Client: The target is a NIPSNAP family containing protein from Pseudomonadota: MINQLRIYEIFEPNKAAFHARFRDHAMRIMKRYGFELVGMWEAQSAQRLEFVYILAWPDLETKNRSWAAFMADEEWSEIKRASRACHGDLVGVIEDRIMTPTDYAPRTGTA

The starting nanobody, numbered sequentially like the target, is: EVQLVESGGGLVQPGRSLTLSCAASGFSIDDYWMGWYRQAPGKQRELVAAIRGLIPYYADSVKGRFTISRDNAKNSIYLQMNSLRPEDTALYYCAALRSFRAESPDYWGQGTQVTVSS

Consultant: All structures and binding changes here are computed predictions, not experimental observations.

Client: The first step edits binder Arg101 to Ile, in CDR3. What happens?

Consultant: The arginine lies against target Met1, Val38 and Ala56. With isoleucine the design is predicted to bind far worse, so the starting sequence remains the current lead. No reliable pose emerges, but the loss suggests that a purely hydrophobic side chain is not enough, despite those nonpolar neighbors.

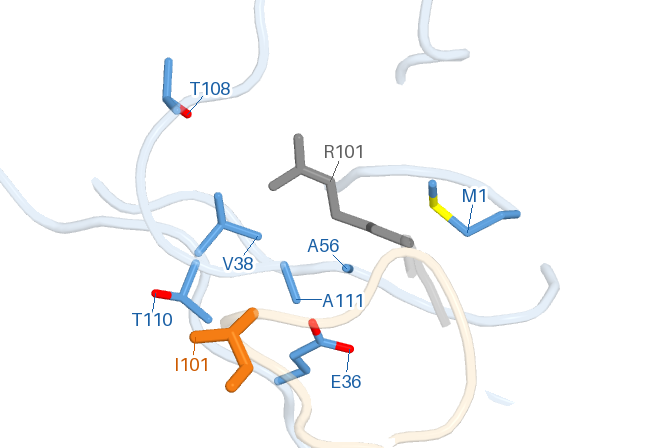
Binder Arg101 to Ile is laid onto the earlier pose near target Met1, Val38 and Ala56, with the old side chain gray, the new one orange and target residues blue. Each close-up shows one of several predicted models, with close polar atoms joined by dashes; the description keeps to bonds found in a majority of the models.

Client: What about nearby binder Ser99 to Thr?

Consultant: The serine hydrogen-bonds to target Glu36. This variant ranks higher and becomes the current lead. Threonine keeps the bond and also rests against Glu36, so its extra methyl group probably improves the fit.

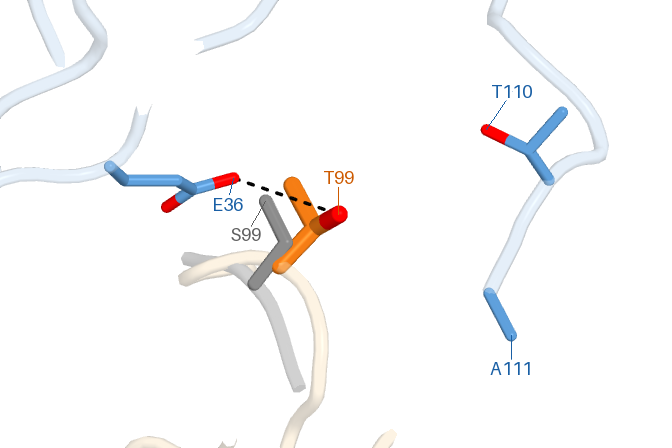
Binder Ser99 to Thr is shown with target Glu36, Thr110 and Ala111.

Client: In CDR2, how do Arg52 to Thr and Leu54 to Phe fare together?

Consultant: Binder Arg52 touches target Gly34 and Glu36 and hydrogen-bonds to the Phe35 backbone. Binder Leu54 meets target Tyr33 and bonds backbone to backbone with Arg32. The calculation strongly disfavors the pair, and both edits are dropped. The variant cannot be placed with confidence; a lost hydrogen bond, a bulky ring or both could be responsible.

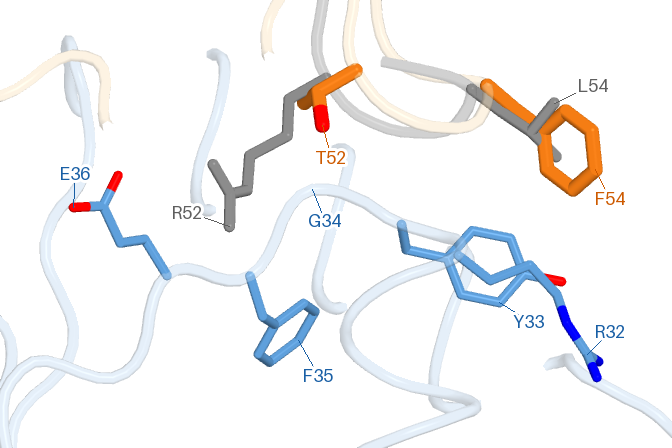
Binder Arg52 to Thr and Leu54 to Phe appear beside target Arg32 through Glu36.

Client: And binder Arg52 to Lys alone?

Consultant: This replaces the same arginine, with its bond to target Phe35. The design ranks lower, so Arg52 stays. Lysine retains only the contact with target Gly34. Positive charge alone seems insufficient, and arginine's broad guanidinium group probably reaches the target backbone better.

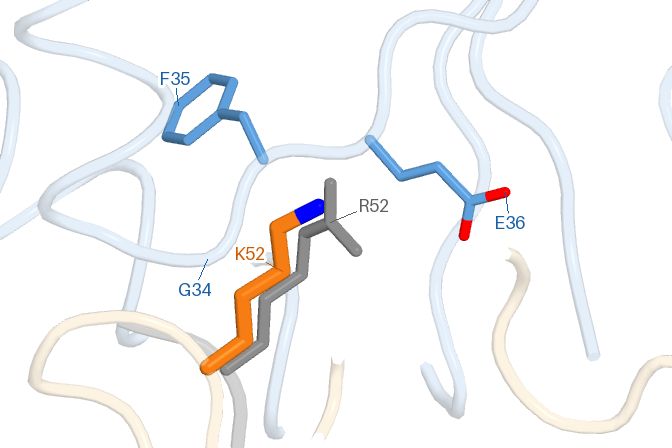
Binder Arg52 to Lys is shown with target Gly34, Phe35 and Glu36.

Client: Next come binder Leu54 to Ile and, in CDR3, Phe100 to Trp.

Consultant: The leucine sits at target Arg32 and Tyr33, while the phenylalanine touches target Pro58 and bonds through its backbone to Glu36. Together the edits give a better predicted binder, now the current lead. Those contacts all persist, and tryptophan also reaches target Met1. Its larger ring may cover more nonpolar surface, though neither edit can be credited separately.

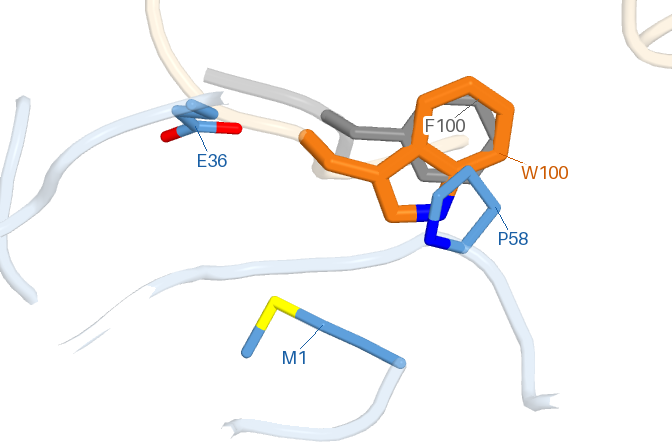
Binder Phe100 to Trp appears with target Met1, Glu36 and Pro58.

Client: What follows from binder Trp100 to Phe with Arg101 to Phe?

Consultant: The tryptophan covers target Met1 and Pro58. The arginine now bonds to the backbone of target Thr108 and lies against the like-charged Arg107. This pair ranks far lower and is discarded. With no trustworthy pose the cause is uncertain, but it again puts a hydrophobic residue at binder position 101.

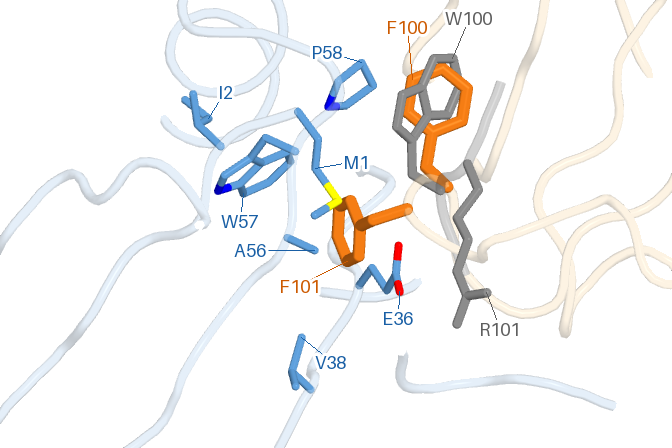
Binder Trp100 to Phe and Arg101 to Phe are laid onto the earlier pose near target Met1, Val38 and Pro58.

Client: How about binder Thr99 to Ser?

Consultant: In the current lead, the threonine only grazes target Glu36, Thr108 and Gly109. Predicted binding is about the same, so Thr99 is kept. Serine hydrogen-bonds to Glu36, and neighboring contacts shift, with binder Trp33 moving from target Pro58 to Gly34. Threonine's earlier advantage apparently depends on its surroundings.

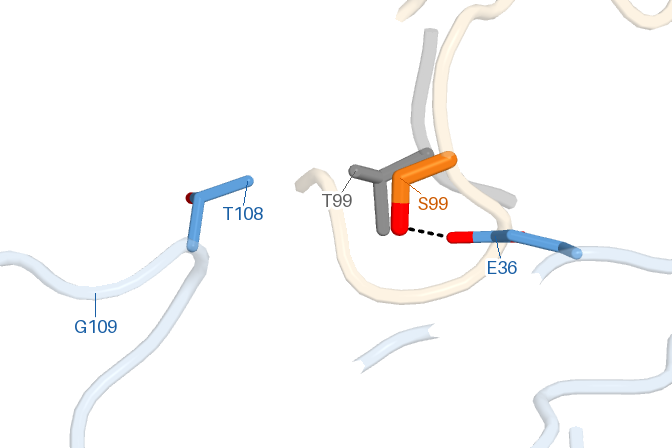
Binder Thr99 to Ser is shown with target Glu36, Thr108 and Gly109.

Client: The next step pairs Tyr57 to His in CDR2 with Glu103 to Pro in CDR3.

Consultant: The tyrosine rests on target Pro58, and the glutamate has no lasting target contact. The ranking hardly moves, and neither edit is carried forward. Histidine keeps Pro58 and hydrogen-bonds to target Thr62, while proline meets target Arg107. The added contacts bring no evident gain, and the structure does not reveal why.

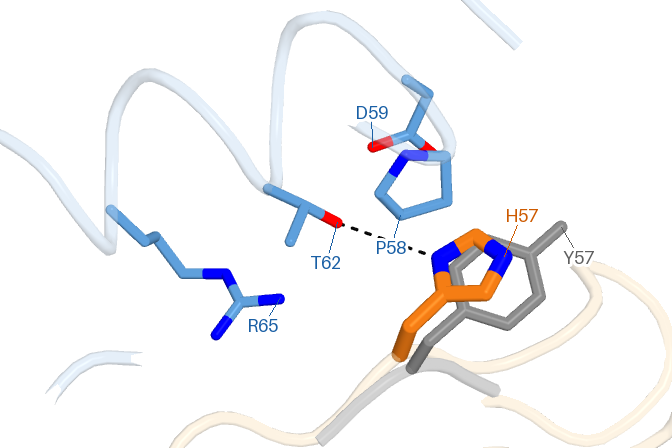
Binder Tyr57 to His appears with target Pro58, Asp59, Thr62 and Arg65.

Client: What about Arg52 to Asn with Pro56 to Gln, both in CDR2?

Consultant: The arginine holds the backbone of target Phe35, and the proline's backbone bonds to target Arg65. The result is a much poorer predicted binder, so the current lead stands. No dependable pose is found. Asparagine may be too short to replace arginine, but losing the proline could also contribute.

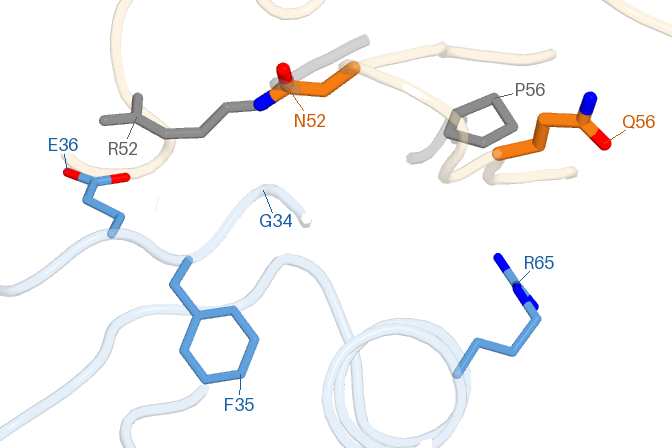
Binder Arg52 to Asn and Pro56 to Gln are shown with target Gly34, Phe35, Glu36 and Arg65.

Client: And binder Thr99 to Ser together with Arg101 to Asn?

Consultant: The threonine skims target Glu36, while the arginine bonds to target Thr108 and sits close to Arg107. The calculation favors this pair, which becomes the current lead. Serine bonds to target Glu36, and asparagine touches target Met1 and hydrogen-bonds to Asn3. Binder Trp100 also gains target Ala56 and Trp57.

Since the serine edit alone is neutral, asparagine is the likelier source of the gain. It probably helps by keeping a polar group here while removing a positive charge near target Arg107.

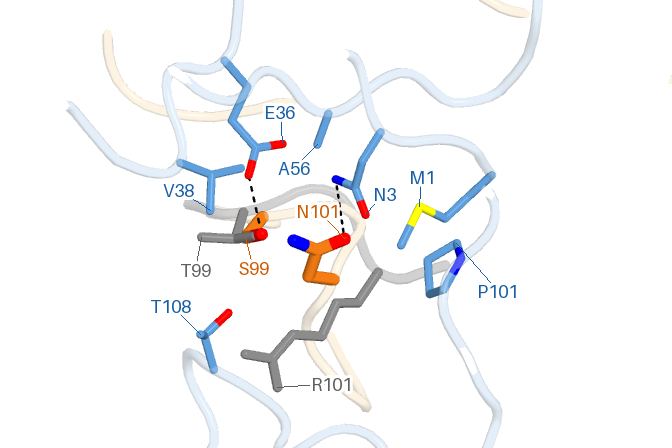
Binder Arg101 to Asn and Thr99 to Ser appear near target Met1, Asn3 and Glu36, with the old binder laid onto the new pose.

Client: What does binder Glu103 to Pro do by itself?

Consultant: The glutamate now lies against target Arg107. With proline the design is predicted to bind better and takes over as the current lead. Proline touches the same residue, so contacts do not explain the gain. It may stiffen CDR3 in a useful shape, a benefit perhaps absent or masked when it accompanies binder His57 and Arg101.

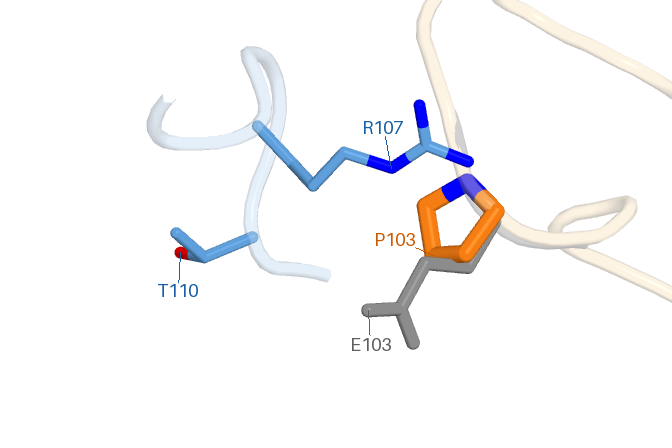
Binder Glu103 to Pro is shown with target Arg107 and Thr110.

Client: Next are Asp31 to Ala in CDR1 and Asn101 to Ile in CDR3.

Consultant: Binder Asp31 forms a salt bridge with target Lys31. Binder Asn101 touches target Met1, hydrogen-bonds to Asn3 and bonds through its backbone to Arg107. The variant ranks far lower and is set aside. Alanine makes no stable contact, and isoleucine meets only target Val38. Either loss of polar contacts could matter, so the salt bridge's own worth remains unclear.

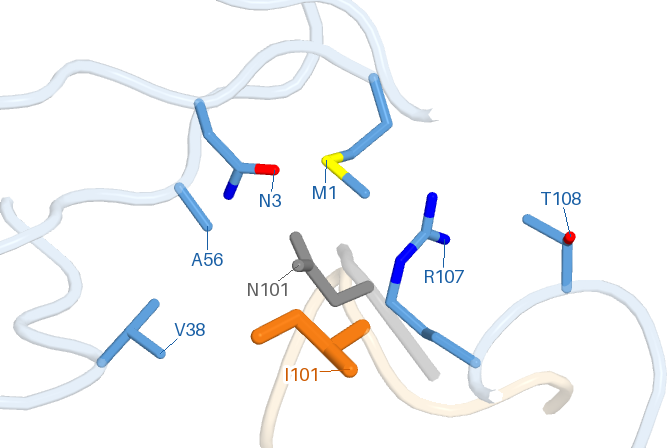
Binder Asn101 to Ile appears with target Met1, Asn3, Val38 and Arg107.

Client: How does Arg98 to Asn, in CDR3, compare?

Consultant: The arginine just brushes target Glu36. The calculation has no real preference, and Arg98 is retained. Asparagine makes equally faint contact, which suggests that this side chain contributes little to the interface.

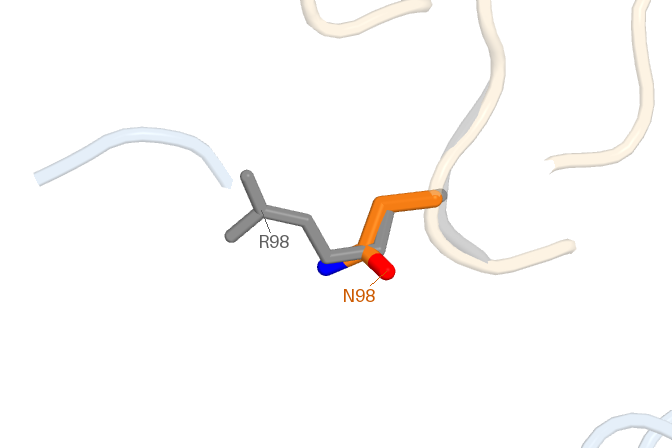
Binder Arg98 to Asn is shown with no target residue close enough to draw.

Client: What about Asp30 to Glu in CDR1 with Gly53 to Ile in CDR2?

Consultant: Both original residues lightly touch target Lys31, and the glycine also skirts target Arg32 and Gly34. This design is predicted to bind far worse and is not kept. It has no convincing pose. A branched side chain in place of glycine might crowd the target or distort CDR2, though the two edits are not separated.

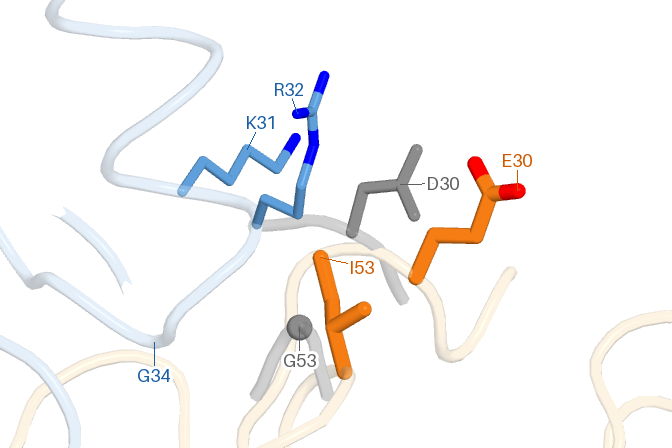
Binder Gly53 to Ile and Asp30 to Glu appear with target Lys31, Arg32 and Gly34.

Client: And binder Pro103 to Tyr?

Consultant: The proline rests against target Arg107. The two designs rank about equally, so Pro103 remains. Tyrosine also lies against Arg107. Rigidity is therefore unlikely to be the whole story: an aromatic ring beside arginine may compensate, or simply removing glutamate may be what matters.

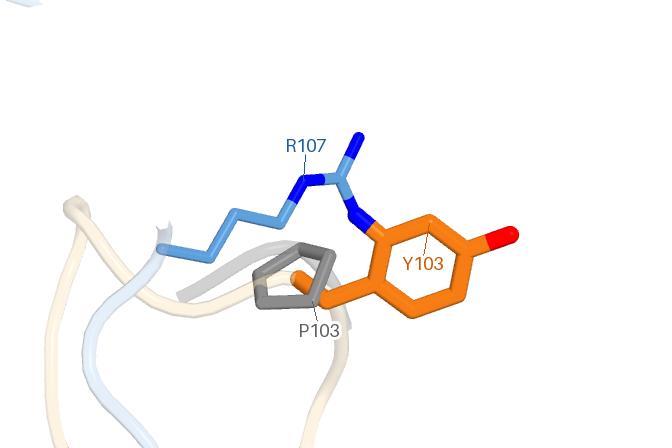
Binder Pro103 to Tyr is shown with target Arg107.

Client: What happens with binder Pro56 to Gln alone?

Consultant: The proline's backbone hydrogen-bonds to target Arg65. Glutamine is disfavored by the calculation, leaving the current lead unchanged. The bond survives and binder Trp33 even gains contact with target Thr62, so the contacts do not account for the drop. Proline probably helps hold CDR2 in shape.

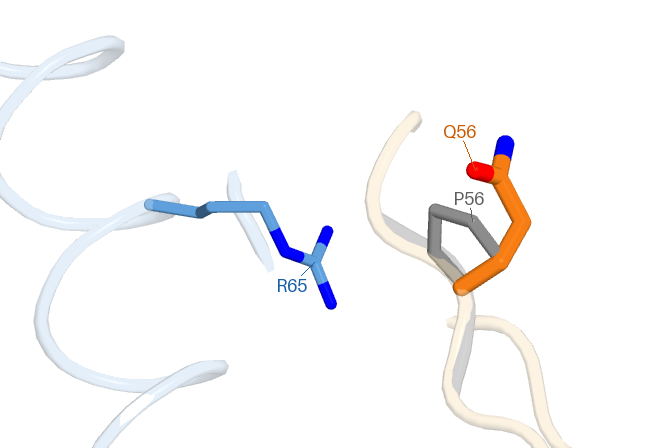
Binder Pro56 to Gln appears with target Arg65.

Client: How about binder Asn101 to Leu?

Consultant: The asparagine engages target Met1, Asn3 and Arg107. Leucine makes a far poorer predicted binder, so Asn101 stays. The new side chain lies against target Val38 and Thr108, and the hydrogen bonds vanish. Leucine is broadly similar to asparagine in shape, which points to a need for polarity and fits the designs carrying isoleucine or phenylalanine here.

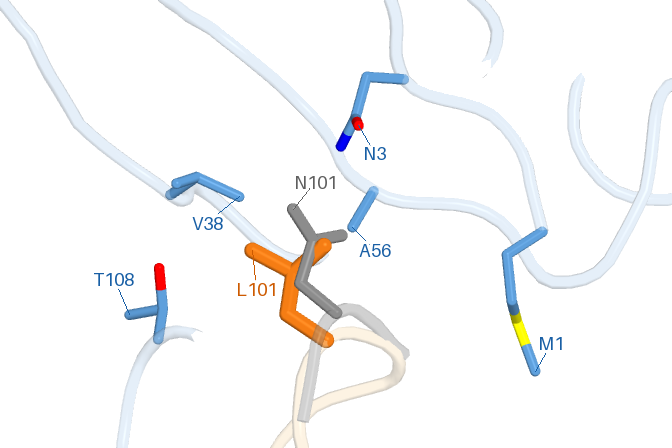
Binder Asn101 to Leu is shown with target Met1, Asn3, Val38 and Thr108.

Client: Which design ranks highest overall?

Consultant: It carries Leu54 to Ile, Phe100 to Trp, Arg101 to Asn and Glu103 to Pro, with position 99 back at serine. It is predicted to bind far better than the start, with a confidently modelled interface: EVQLVESGGGLVQPGRSLTLSCAASGFSIDDYWMGWYRQAPGKQRELVAAIRGIIPYYADSVKGRFTISRDNAKNSIYLQMNSLRPEDTALYYCAALRSWNAPSPDYWGQGTQVTVSS

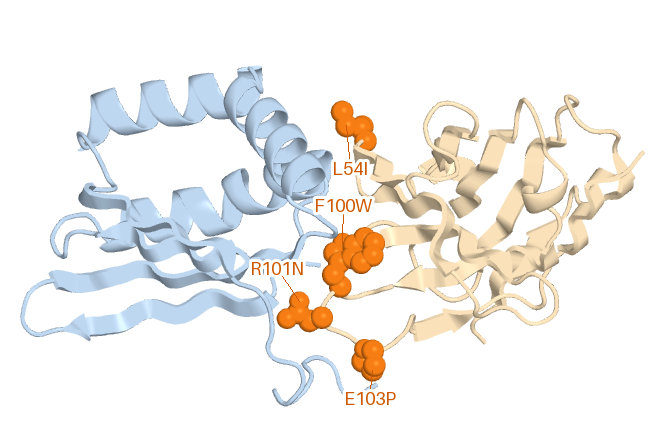
The final complex shows the target in pale blue and the binder in pale orange, with side chains that differ from the start as orange spheres.

Client: So what does this target want from a binder?

Consultant: In CDR2, the predictions favor Arg52 reaching the backbone of target Phe35, and Pro56, probably for loop shape. Aliphatic Ile54 and Ile55 on the binder cover target Tyr33, and keeping binder Gly53 is the cautious choice.

In CDR3, they favor a small hydroxyl side chain at 99 for target Glu36, and a neutral hydrogen-bonding residue at 101, with asparagine reaching target Asn3. Between these, the best design has a large aromatic, Trp100, across target Met1, Ala56, Trp57 and Pro58. Binder position 103 accepts proline or tyrosine, and 98 accepts arginine or asparagine. Salt bridges from binder Asp31 to target Lys31 and from framework Lys63 to target Glu61 remain, though neither is tested alone.

The predictions argue against replacing binder Arg52, even with lysine, and against a hydrophobic side chain at 101, however nonpolar its neighbors look.